Researcher: The target is a DinB family protein from Ignavibacteriota: MDEYERVALELKNLLSTITQEEFTKIRDPFTKDEDCRSIQSVMKHVVAAGYRYADQFCDFLMKPKENHNYHIYNVLNAIDEFEKVIQLTSETVVGNLQMTREEIQSTLAETRWGQLNIEMMFEHAIVHILRHRRQIEKLLQSGR

The starting antibody Fv is: VH: QVQLQESGAEVMKPGASVKISCKATGYTLAVYNMEWVKQRPGHGLEWIGEINNRSGDTYYNEKFKGKATFTADTSSNTAYMQLSSLTSEDSAVYYCARVFFSDTYWGQGTTLTVSS VL: DIELTQSPATLSVTPGDSVSLSCRASQSVYVNLHWYQQKSHESPRLLIKYIQLLVSGIPSRFSGSGSGTDFTLSINSVETEDFGMYFCQQESGYPRTFGGGTKLEIK

Modelled complex:
Amino acid sequence: MDEYERVALELKNLLSTITQEEFTKIRDPFTKDEDCRSIQSVMKHVVAAGYRYADQFCDFLMKPKENHNYHIYNVLNAIDEFEKVIQLTSETVVGNLQMTREEIQSTLAETRWGQLNIEMMFEHAIVHILRHRRQIEKLLQSGR
Amino acid sequence: QVQLQESGAEVMKPGASVKISCKATGYTLAVYNMEWVKQRPGHGLEWIGEINNRSGDTYYNEKFKGKATFTADTSSNTAYMQLSSLTSEDSAVYYCARVFFSDTYWGQGTTLTVSS
Amino acid sequence: DIELTQSPATLSVTPGDSVSLSCRASQSVYVNLHWYQQKSHESPRLLIKYIQLLVSGIPSRFSGSGSGTDFTLSINSVETEDFGMYFCQQESGYPRTFGGGTKLEIK
């Protein structure tokens, strides 16, 4: 949990320095992956994935899932929505921060990312944030 | 309903110490950081610092290092701020505030009066 | 410390007037600028986050604008419930700091 919050804060801090022009600038028009064309498209993917991870945490913990109605159209809105993803994840898992090894293994389930338990899902979510922060940093440096 | 309930008003003598409590209801304290803010008439709002209620890690405004000490008791869902070596400059309203990026809630404030 | 300078210190208006409150930072705070309202004997209330994002439940007559170091809170057609203190606050750096406030009062 502490690692998840740290990597999330680092991404938020990076976003806070980005202008709206930089956020929407098309930087790789030749990529086949639409999610990688601009910082905006990267953040659309990060937020969407973040909500999918939060839904999976609800499934592990047998908690009701919420509808996620959002639209990413500027950098301020992207920051705000990313924070909502982090808030939802934190609220969902807080009662389970002290799980025993046995309790963690009992969450093992088939997910859209394969067979994972709740601990492995957190690791996956952390790496996802780190990968896309690096991607945004590269887009900023390339000027494309 | 998220609510932060602070302890009641205090009247203290110079040199004493006081401990202000901030009890969280409607949410789990360990999920969020807690900030503390001082307000005096004519001096506006001053950020004292913050605590990670889960880890106990603190960050203090340099102006309040040695003056303020933050703690958290997750079992009682309550955060605390202790003010030491009180002077008349410490007479103020003190707020606790739940920090999570831009989603904030504030306590009702604790009035501290330090008089000789 | 990042200093936030608010102007004017006091703004006297009649209900129905439109007003703008200024907040200037001593260095860029990027987008990390928020606006609070504080009425007499109440705790501060968040109005606007990240320059211009209106908090849920806050009337649409409030709006924010600006970038970097210069920020504005606007109130279109002030209502009697709007009188009180307004503070900008930055979370770009430590320590977090507040502006000195603008008092909005009835003329």
């Amino acid at each position: 949990m502490d690692e998840y919050e740290r990597v999330a804060l680092e991404l938020k801090n990076l976003l806070s320095t980005i202008t709206q022009e930089e956020f929407t600038k098309i930087r790789d028009p030749f990529t086949k992956d639409e999610d990688c064309r601009s910082i905006q498209s990267v953040m659309k993917h990060v937020v969407a994935a973040g909500y999918r991870y939060a839904d999976q945490f609800c499934d592990f913990l047998m908690k009701p899932k919420e509808n996620h109605n959002y639209h990413i159209y500027n950098v301020l809105n992207a920051i705000d929505e990313f924070e909502k993803v982090i808030q939802l994840t934190s609220e969902t898992v807080v009662g389970n921060l002290q799980m025993t090894r046995e309790e963690i293994q009992s969450t093992l389930a088939e997910t859209r990312w394969g067979q994972l338990n709740i601990e492995m899902m957190f690791e996956h979510a952390i790496v996802h944030i780190l990968r896309h922060r690096r991607q945004i940093e590269k887009l900023l440096q390339s000027g494309r | 309903q998220v609510q932060l309930q602070e302890s009641g008003a205090e009247v203290m003598k110079p040199g004493a110490s006081v401990k202000i409590s901030c009890k969280a209801t409607g949410y789990t304290l360990a999920v969020y950081n807690m900030e503390w803010v001082k307000q005096r008439p004519g001096h506006g709002l001053e950020w004292i610092g913050e605590i990670n209620n889960r880890s106990g890690d603190t960050y203090y405004n340099e102006k309040f290092k040695g003056k303020a000490t933050f703690t958290a008791d997750t079992s009682s869902n309550t955060a605390y701020m202790q003010l030491s070596s009180l002077t008349s400059e410490d007479s103020a309203v003190y707020y606790c505030a739940r920090v999570f990026f831009s989603d904030t809630y504030w306590g009702q404030g604790t009035t501290l009066t330090v008089s000789s | 410390d990042i200093e936030l300078t608010q102007s004017p210190a006091t703004l006297s208006v009649t209900p129905g007037d439109s007003v703008s409150l200024s907040c200037r930072a001593s260095q860029s705070v990027y987008v990390n600028l928020h606006w609070y309202q504080q009425k007499s004997h109440e705790s501060p209330r968040l109005l606007i986050k990240y320059i211009q994002l209106l908090v849920s439940g806050i009337p649409s007559r409030f709006s924010g604008s600006g970038s970097g170091t210069d920020f504005t809170l606007s109130i279109n057609s002030v209502e009697t419930e709007d009188f009180g203190m307004y503070f900008c606050q930055q979370e770009s750096g430590y320590p977090r700091t507040f502006g000195g406030g603008t008092k909005l009062e009835i003329k």

Where does it sit?

Modeller: On a mostly helical surface, where hydrophobic L9, L76, I86 and V94 lie among charged K12, D80, E83 and E91. Antibody residues carry HC or LC, for heavy or light chain, and all others are the target's. Numbering runs sequentially along each chain. Every structure and binding effect here comes from computation, with nothing measured.

Researcher: What does HC S102→Y do in the first round?

Modeller: It is predicted to diminish binding sharply. This CDR-H3 serine hydrogen-bonds to E83, while the tyrosine variant has no reliable pose. The ring may be too bulky.

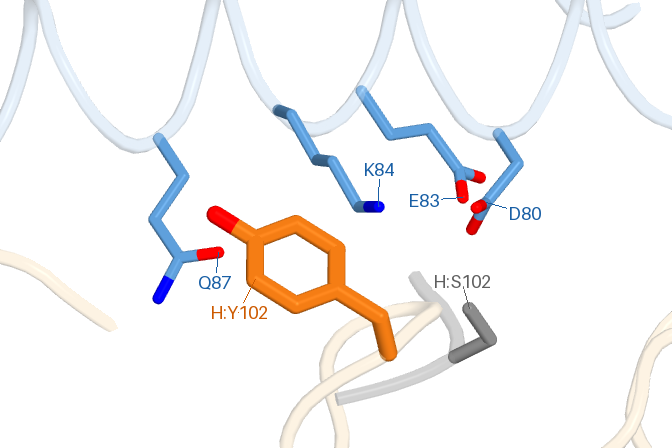
HC S102→Y overlaid on the earlier pose near E83 and K84, with old side chains gray, new ones orange and target residues blue. Only one of the repeated predictions is pictured each time, with dashes for its possible hydrogen bonds; the text goes by what most predictions agree on, which may be fewer bonds.

Researcher: And HC T28→D and Y32→H with LC Y50→G and Q52→R?

Modeller: Together they are predicted to diminish binding severely, leaving the pose uncertain. Glycine removes the LC Y50 ring that lies against K12 and I79 and hydrogen-bonds to E83, but the other substitutions also replace contacting residues, so none can be singled out.

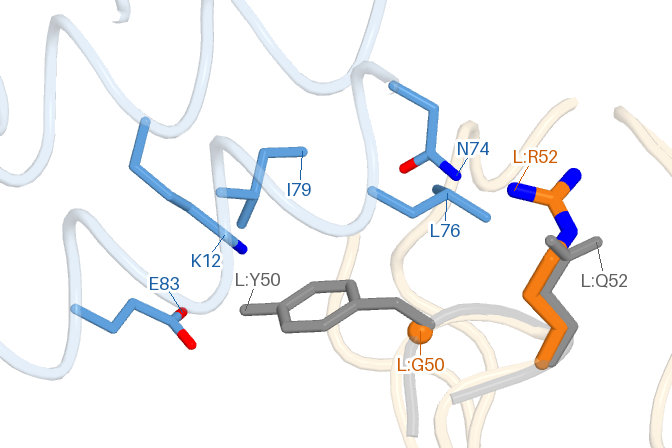
LC Y50→G and Q52→R overlaid on the earlier pose near K12, L76, I79 and E83.

Researcher: What about HC V31→A, Y32→K, F101→Y and D103→S?

Modeller: The set is predicted to diminish binding. HC K32 forms a salt bridge with E91 in place of the tyrosine's hydrogen bonds, and HC A31 bonds to S90 through its backbone. However, HC Y101 trades L9 and I86 for backbone hydrogen bonds at E83 and K84, and LC N32 and Y50 lose K12. The new polar contacts apparently fail to compensate.

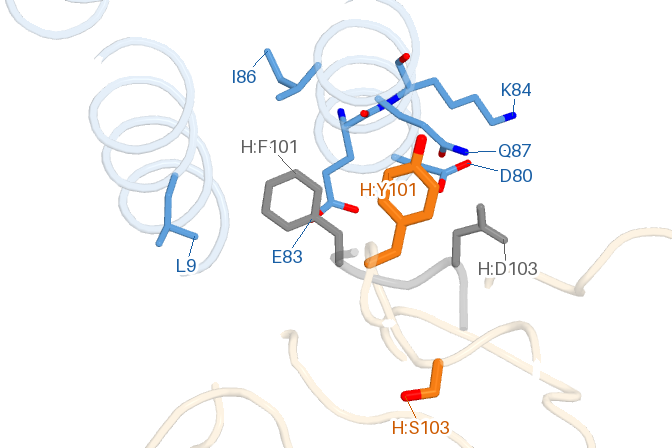
HC F101→Y and D103→S near L9, E83, K84 and I86.

Researcher: How does HC S102→L fare?

Modeller: Binding is predicted to diminish greatly, and no dependable pose emerges. Like tyrosine, leucine is larger than serine, and it also lacks a hydroxyl for E83.

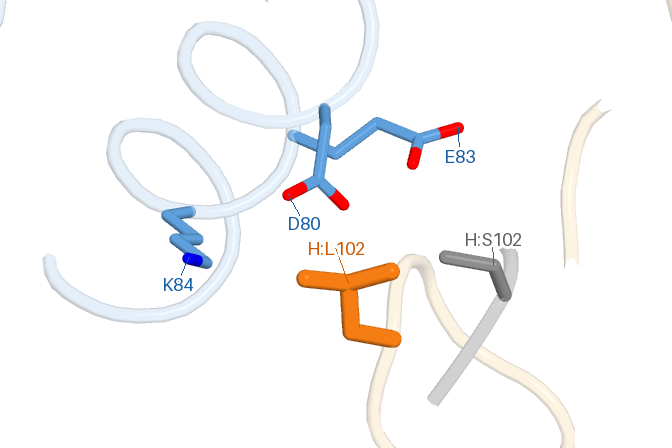
HC S102→L overlaid on the earlier pose near D80, E83 and K84.

Researcher: And LC L53→Y?

Modeller: This is predicted to diminish binding sharply. The CDR-L2 leucine rests against L76 and D80. The variant cannot be placed reliably, perhaps because a rigid ring fits that space poorly.

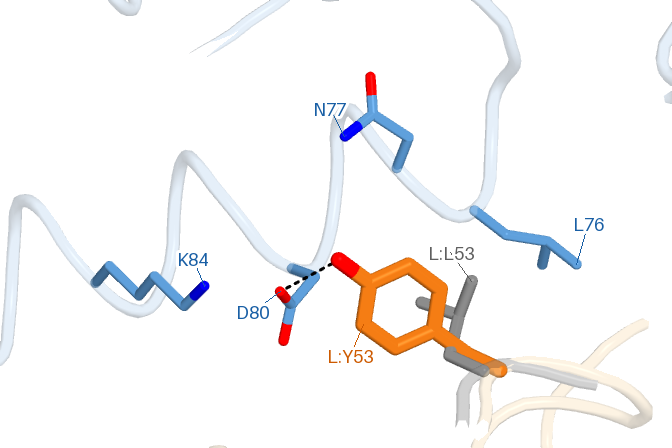
LC L53→Y near L76, N77 and D80.

Researcher: What happens with HC Y32→E, R54→K and F100→L plus LC Y30→F?

Modeller: They are predicted to diminish binding severely, with no trustworthy pose. Glutamate would face acidic E91, where HC Y32 hydrogen-bonds. The arginine's salt bridges to D2 and E5 and the phenylalanine's fit against I86 are also at risk, so the cause stays unresolved.

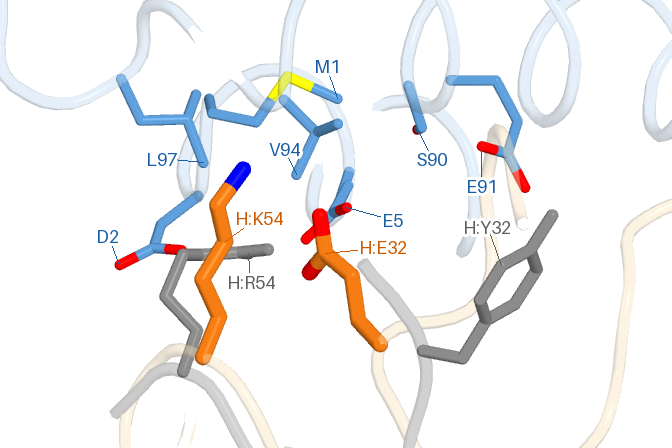
HC R54→K and Y32→E overlaid on the earlier pose near D2, E5 and E91.

Researcher: What does HC A30→I do?

Modeller: It is predicted to boost binding, and becomes the baseline. The CDR-H1 alanine makes no lasting contact, whereas isoleucine reaches V94, probably burying more hydrophobic surface. LC L53 also picks up N77.

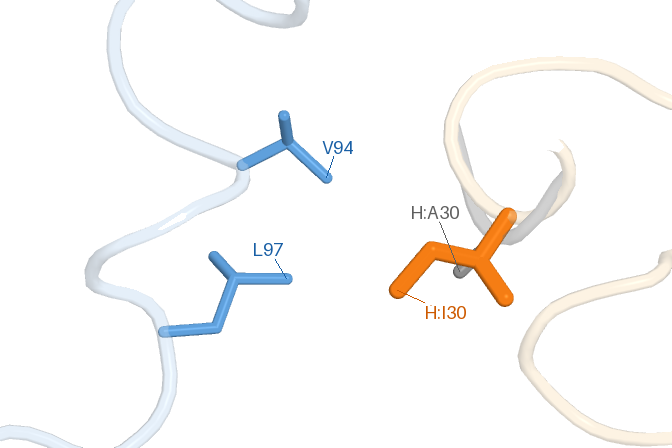
HC A30→I near V94 and L97.

Researcher: And HC G56→R and D57→E with LC Y30→L and E91→R?

Modeller: The combination is predicted to boost binding, and all four join the baseline. The contacts do not explain why. Neither HC position engages the target steadily, before or after. LC L30 only grazes S16 and T17, where tyrosine rested on T17. LC E91, initially salt-bridged to K12, hardly reaches it going into this round, and the arginine finds no lasting partner.

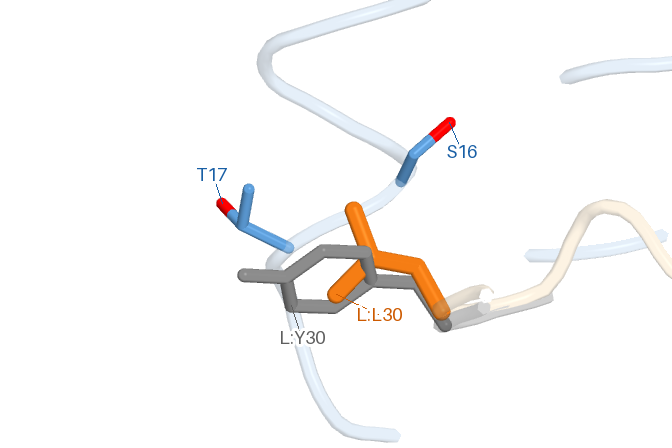
LC Y30→L near S16 and T17.

Researcher: How about HC F101→P?

Modeller: Binding is predicted to diminish steeply. Phenylalanine spans L9, E83 and I86, while proline touches E83 and Q87. HC F100 loses I86 and Q87, HC Y32 loses its bond to Q87, and LC K49 approaches the like-charged K84. The ring seems to anchor CDR-H3, though proline may also distort the loop.

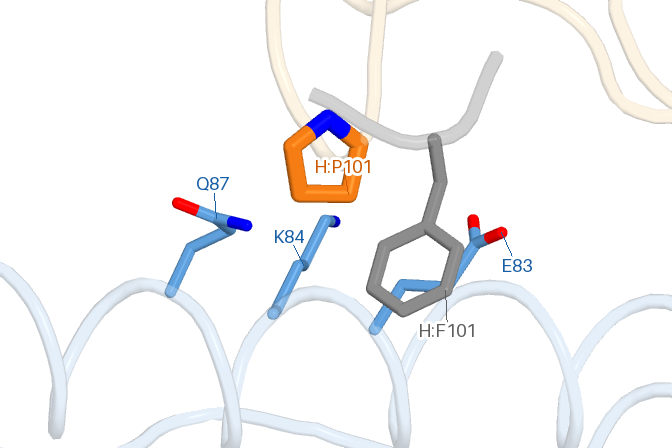
HC F101→P near E83, K84 and Q87, with the old binder overlaid on the new pose.

Researcher: And LC L53→F?

Modeller: That is predicted to diminish binding greatly. Phenylalanine keeps N77 and D80 but loses L76. With tyrosine faring similarly, the site appears to prefer leucine's branched shape to an aromatic ring.

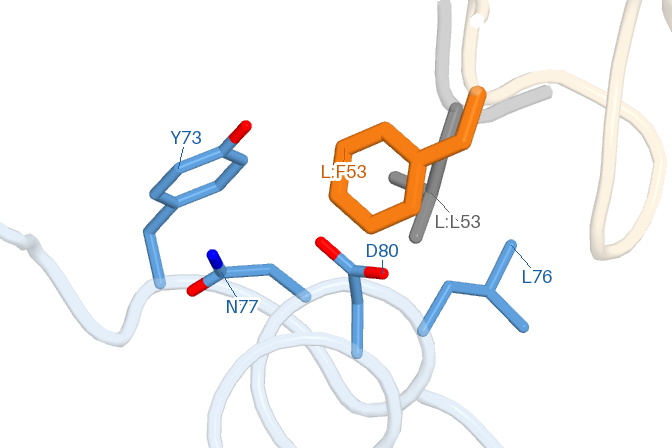
LC L53→F near L76, N77 and D80.

Researcher: What comes of HC V31→Y?

Modeller: It is predicted to diminish binding sharply. Valine nestles against S90, E91 and V94. Tyrosine instead reaches L97 and hydrogen-bonds to the V94 backbone. HC D103 gains a bond to Q87, but HC Y32 loses its own, and HC T28 and I30 leave V94. The larger residue probably displaces its neighbours.

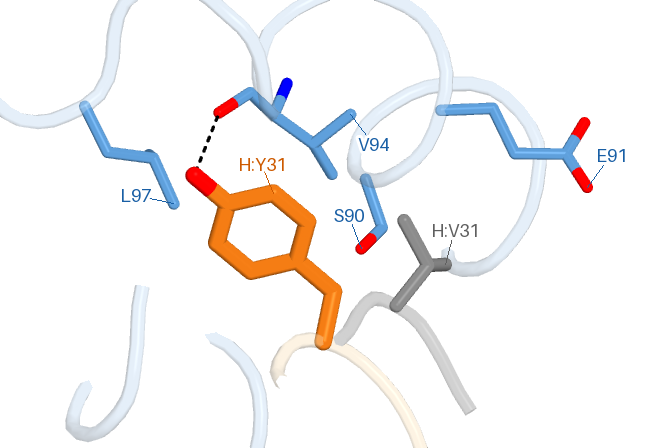
HC V31→Y near S90, E91, V94 and L97.

Researcher: And HC F100→S with LC Y50→D, Q52→H and L53→F?

Modeller: Together they are predicted to diminish binding severely, and the pose is unresolved. LC L53→F is already costly alone. Removing the rings at HC 100 and LC 50, and placing aspartate near E83, may add to the damage.

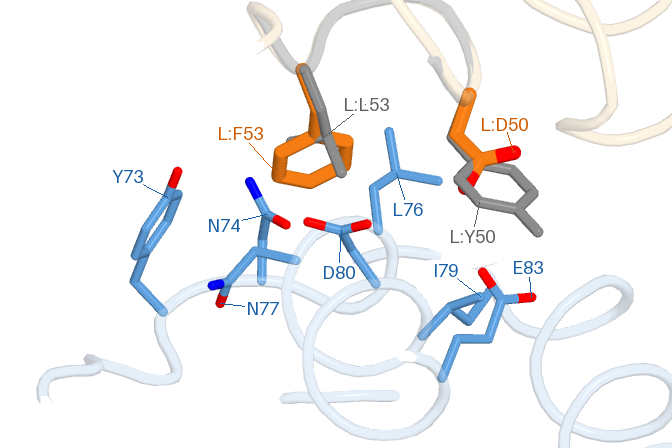
LC Y50→D and L53→F overlaid on the earlier pose near L76, D80 and E83.

Researcher: What about HC F100→H?

Modeller: Binding is predicted to diminish greatly. Histidine keeps Q87 but loses I86, and HC F101 comes away from L9 and I86. HC S102 gains contacts with K84 and Q87, while LC K49 again nears K84. A smaller, more polar ring seems unable to hold the hydrophobic patch.

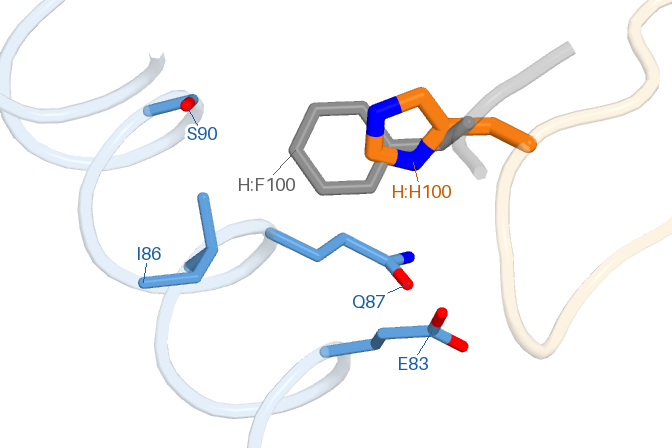
HC F100→H near I86 and Q87.

Researcher: And LC Q52→E?

Modeller: It is predicted to leave binding about the same, so the baseline keeps glutamine. The similarly shaped glutamate retains L76 and adds a hydrogen bond to N74, while LC Y50 loses L76. These changes may cancel.

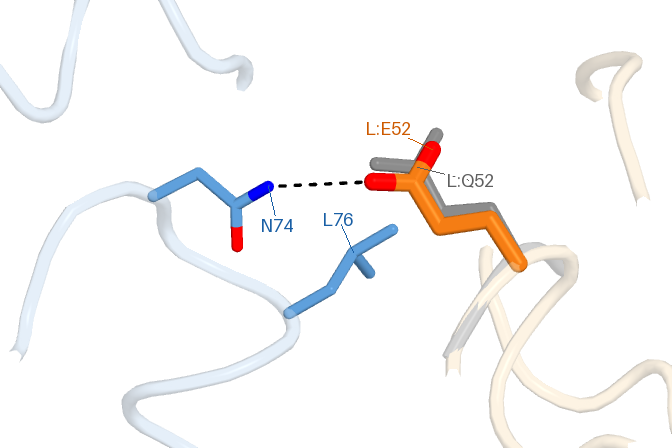
LC Q52→E near N74 and L76.

Researcher: How do HC R54→K and F101→R with LC L30→Y and Y50→F fare?

Modeller: They are predicted to diminish binding severely, with no credible pose. Arginine puts a charge where HC F101 meets L9 and I86, and LC F50 lacks the hydroxyl for E83. Either could matter, but this round cannot separate the four.

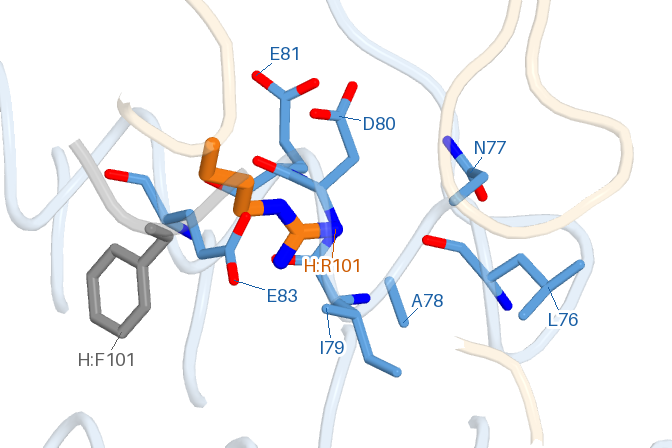
HC F101→R overlaid on the earlier pose near I79, D80 and E83.

Researcher: And HC S102→R?

Modeller: This is predicted to diminish binding sharply. Serine only brushes E83 in the current baseline. Arginine forms salt bridges with E66 and E91 and touches Q87, but in a shifted pose where HC F100 loses I86 and HC F101 loses L9 and I86. Tyrosine, leucine and arginine are all larger than serine, suggesting that size matters more than its hydrogen bond.

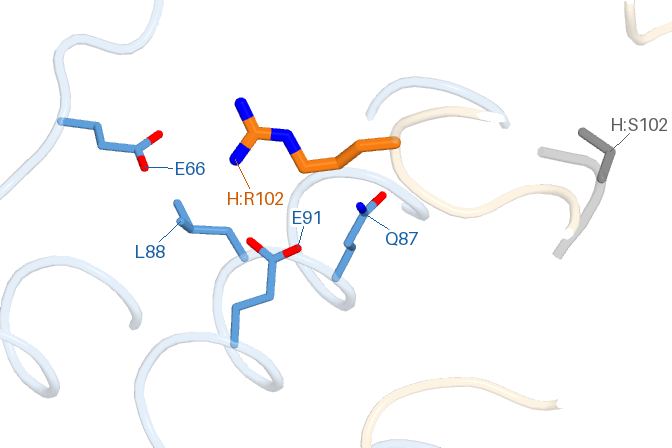
HC S102→R near E66, Q87 and E91, with the old binder overlaid on the new pose.

Researcher: What does LC K49→E do?

Modeller: Binding is predicted to diminish greatly, and the pose becomes unreliable. This framework lysine forms a salt bridge with D80, so glutamate probably turns attraction into repulsion.

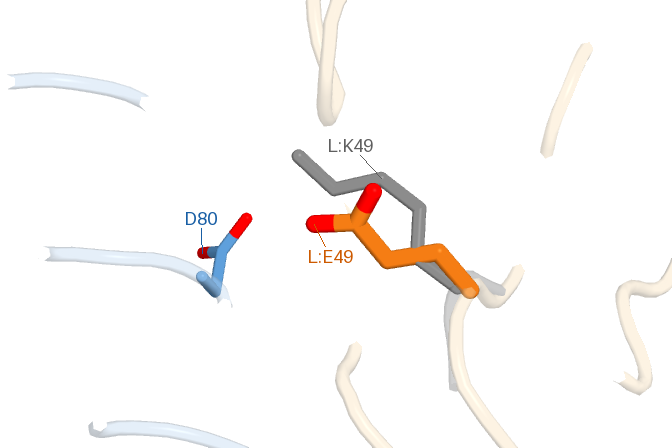
LC K49→E overlaid on the earlier pose near D80.

Researcher: Which design comes out best?

Modeller: The one carrying HC A30→I, G56→R and D57→E with LC Y30→L and E91→R. Its modelled interface is confident, and these substitutions together are predicted to boost binding greatly over the start: VH: QVQLQESGAEVMKPGASVKISCKATGYTLIVYNMEWVKQRPGHGLEWIGEINNRSRETYYNEKFKGKATFTADTSSNTAYMQLSSLTSEDSAVYYCARVFFSDTYWGQGTTLTVSS VL: DIELTQSPATLSVTPGDSVSLSCRASQSVLVNLHWYQQKSHESPRLLIKYIQLLVSGIPSRFSGSGSGTDFTLSINSVETEDFGMYFCQQRSGYPRTFGGGTKLEIK

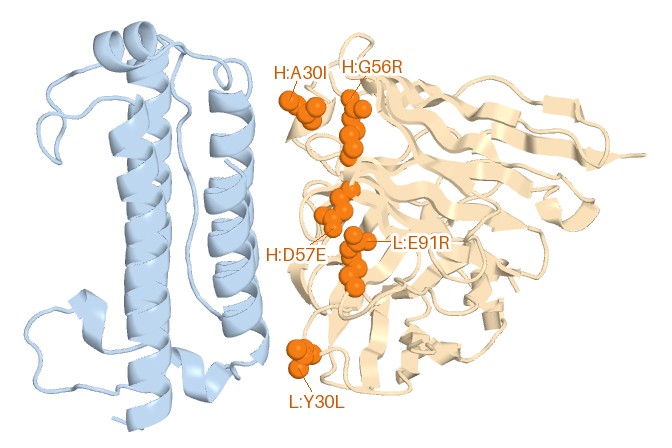
The final complex, with the target pale blue, the binder pale orange and side chains that differ from the start as orange spheres.

Researcher: So what does this target want from a binder?

Modeller: The predictions favor well-fitted hydrophobic side chains: phenylalanines at HC 100 and 101 over the L9 and I86 patch, valine at HC 31 and isoleucine at HC 30 against V94, and leucine at LC 53 against L76. They also favor a small residue at HC 102 and a positive charge at LC 49 opposite D80.

The best design also keeps HC Y32 bonded to Q87 and E91, HC R54 to D2 and E5, LC N32 to K12, and LC Y50 to E83, although no single substitution tests these. LC 52 tolerates glutamine or glutamate.

The predictions argue against bulk at HC 31 or 102, aromatic rings at LC 53, an acid facing D80, and new hydrogen bonds or salt bridges that come at the expense of hydrophobic contact.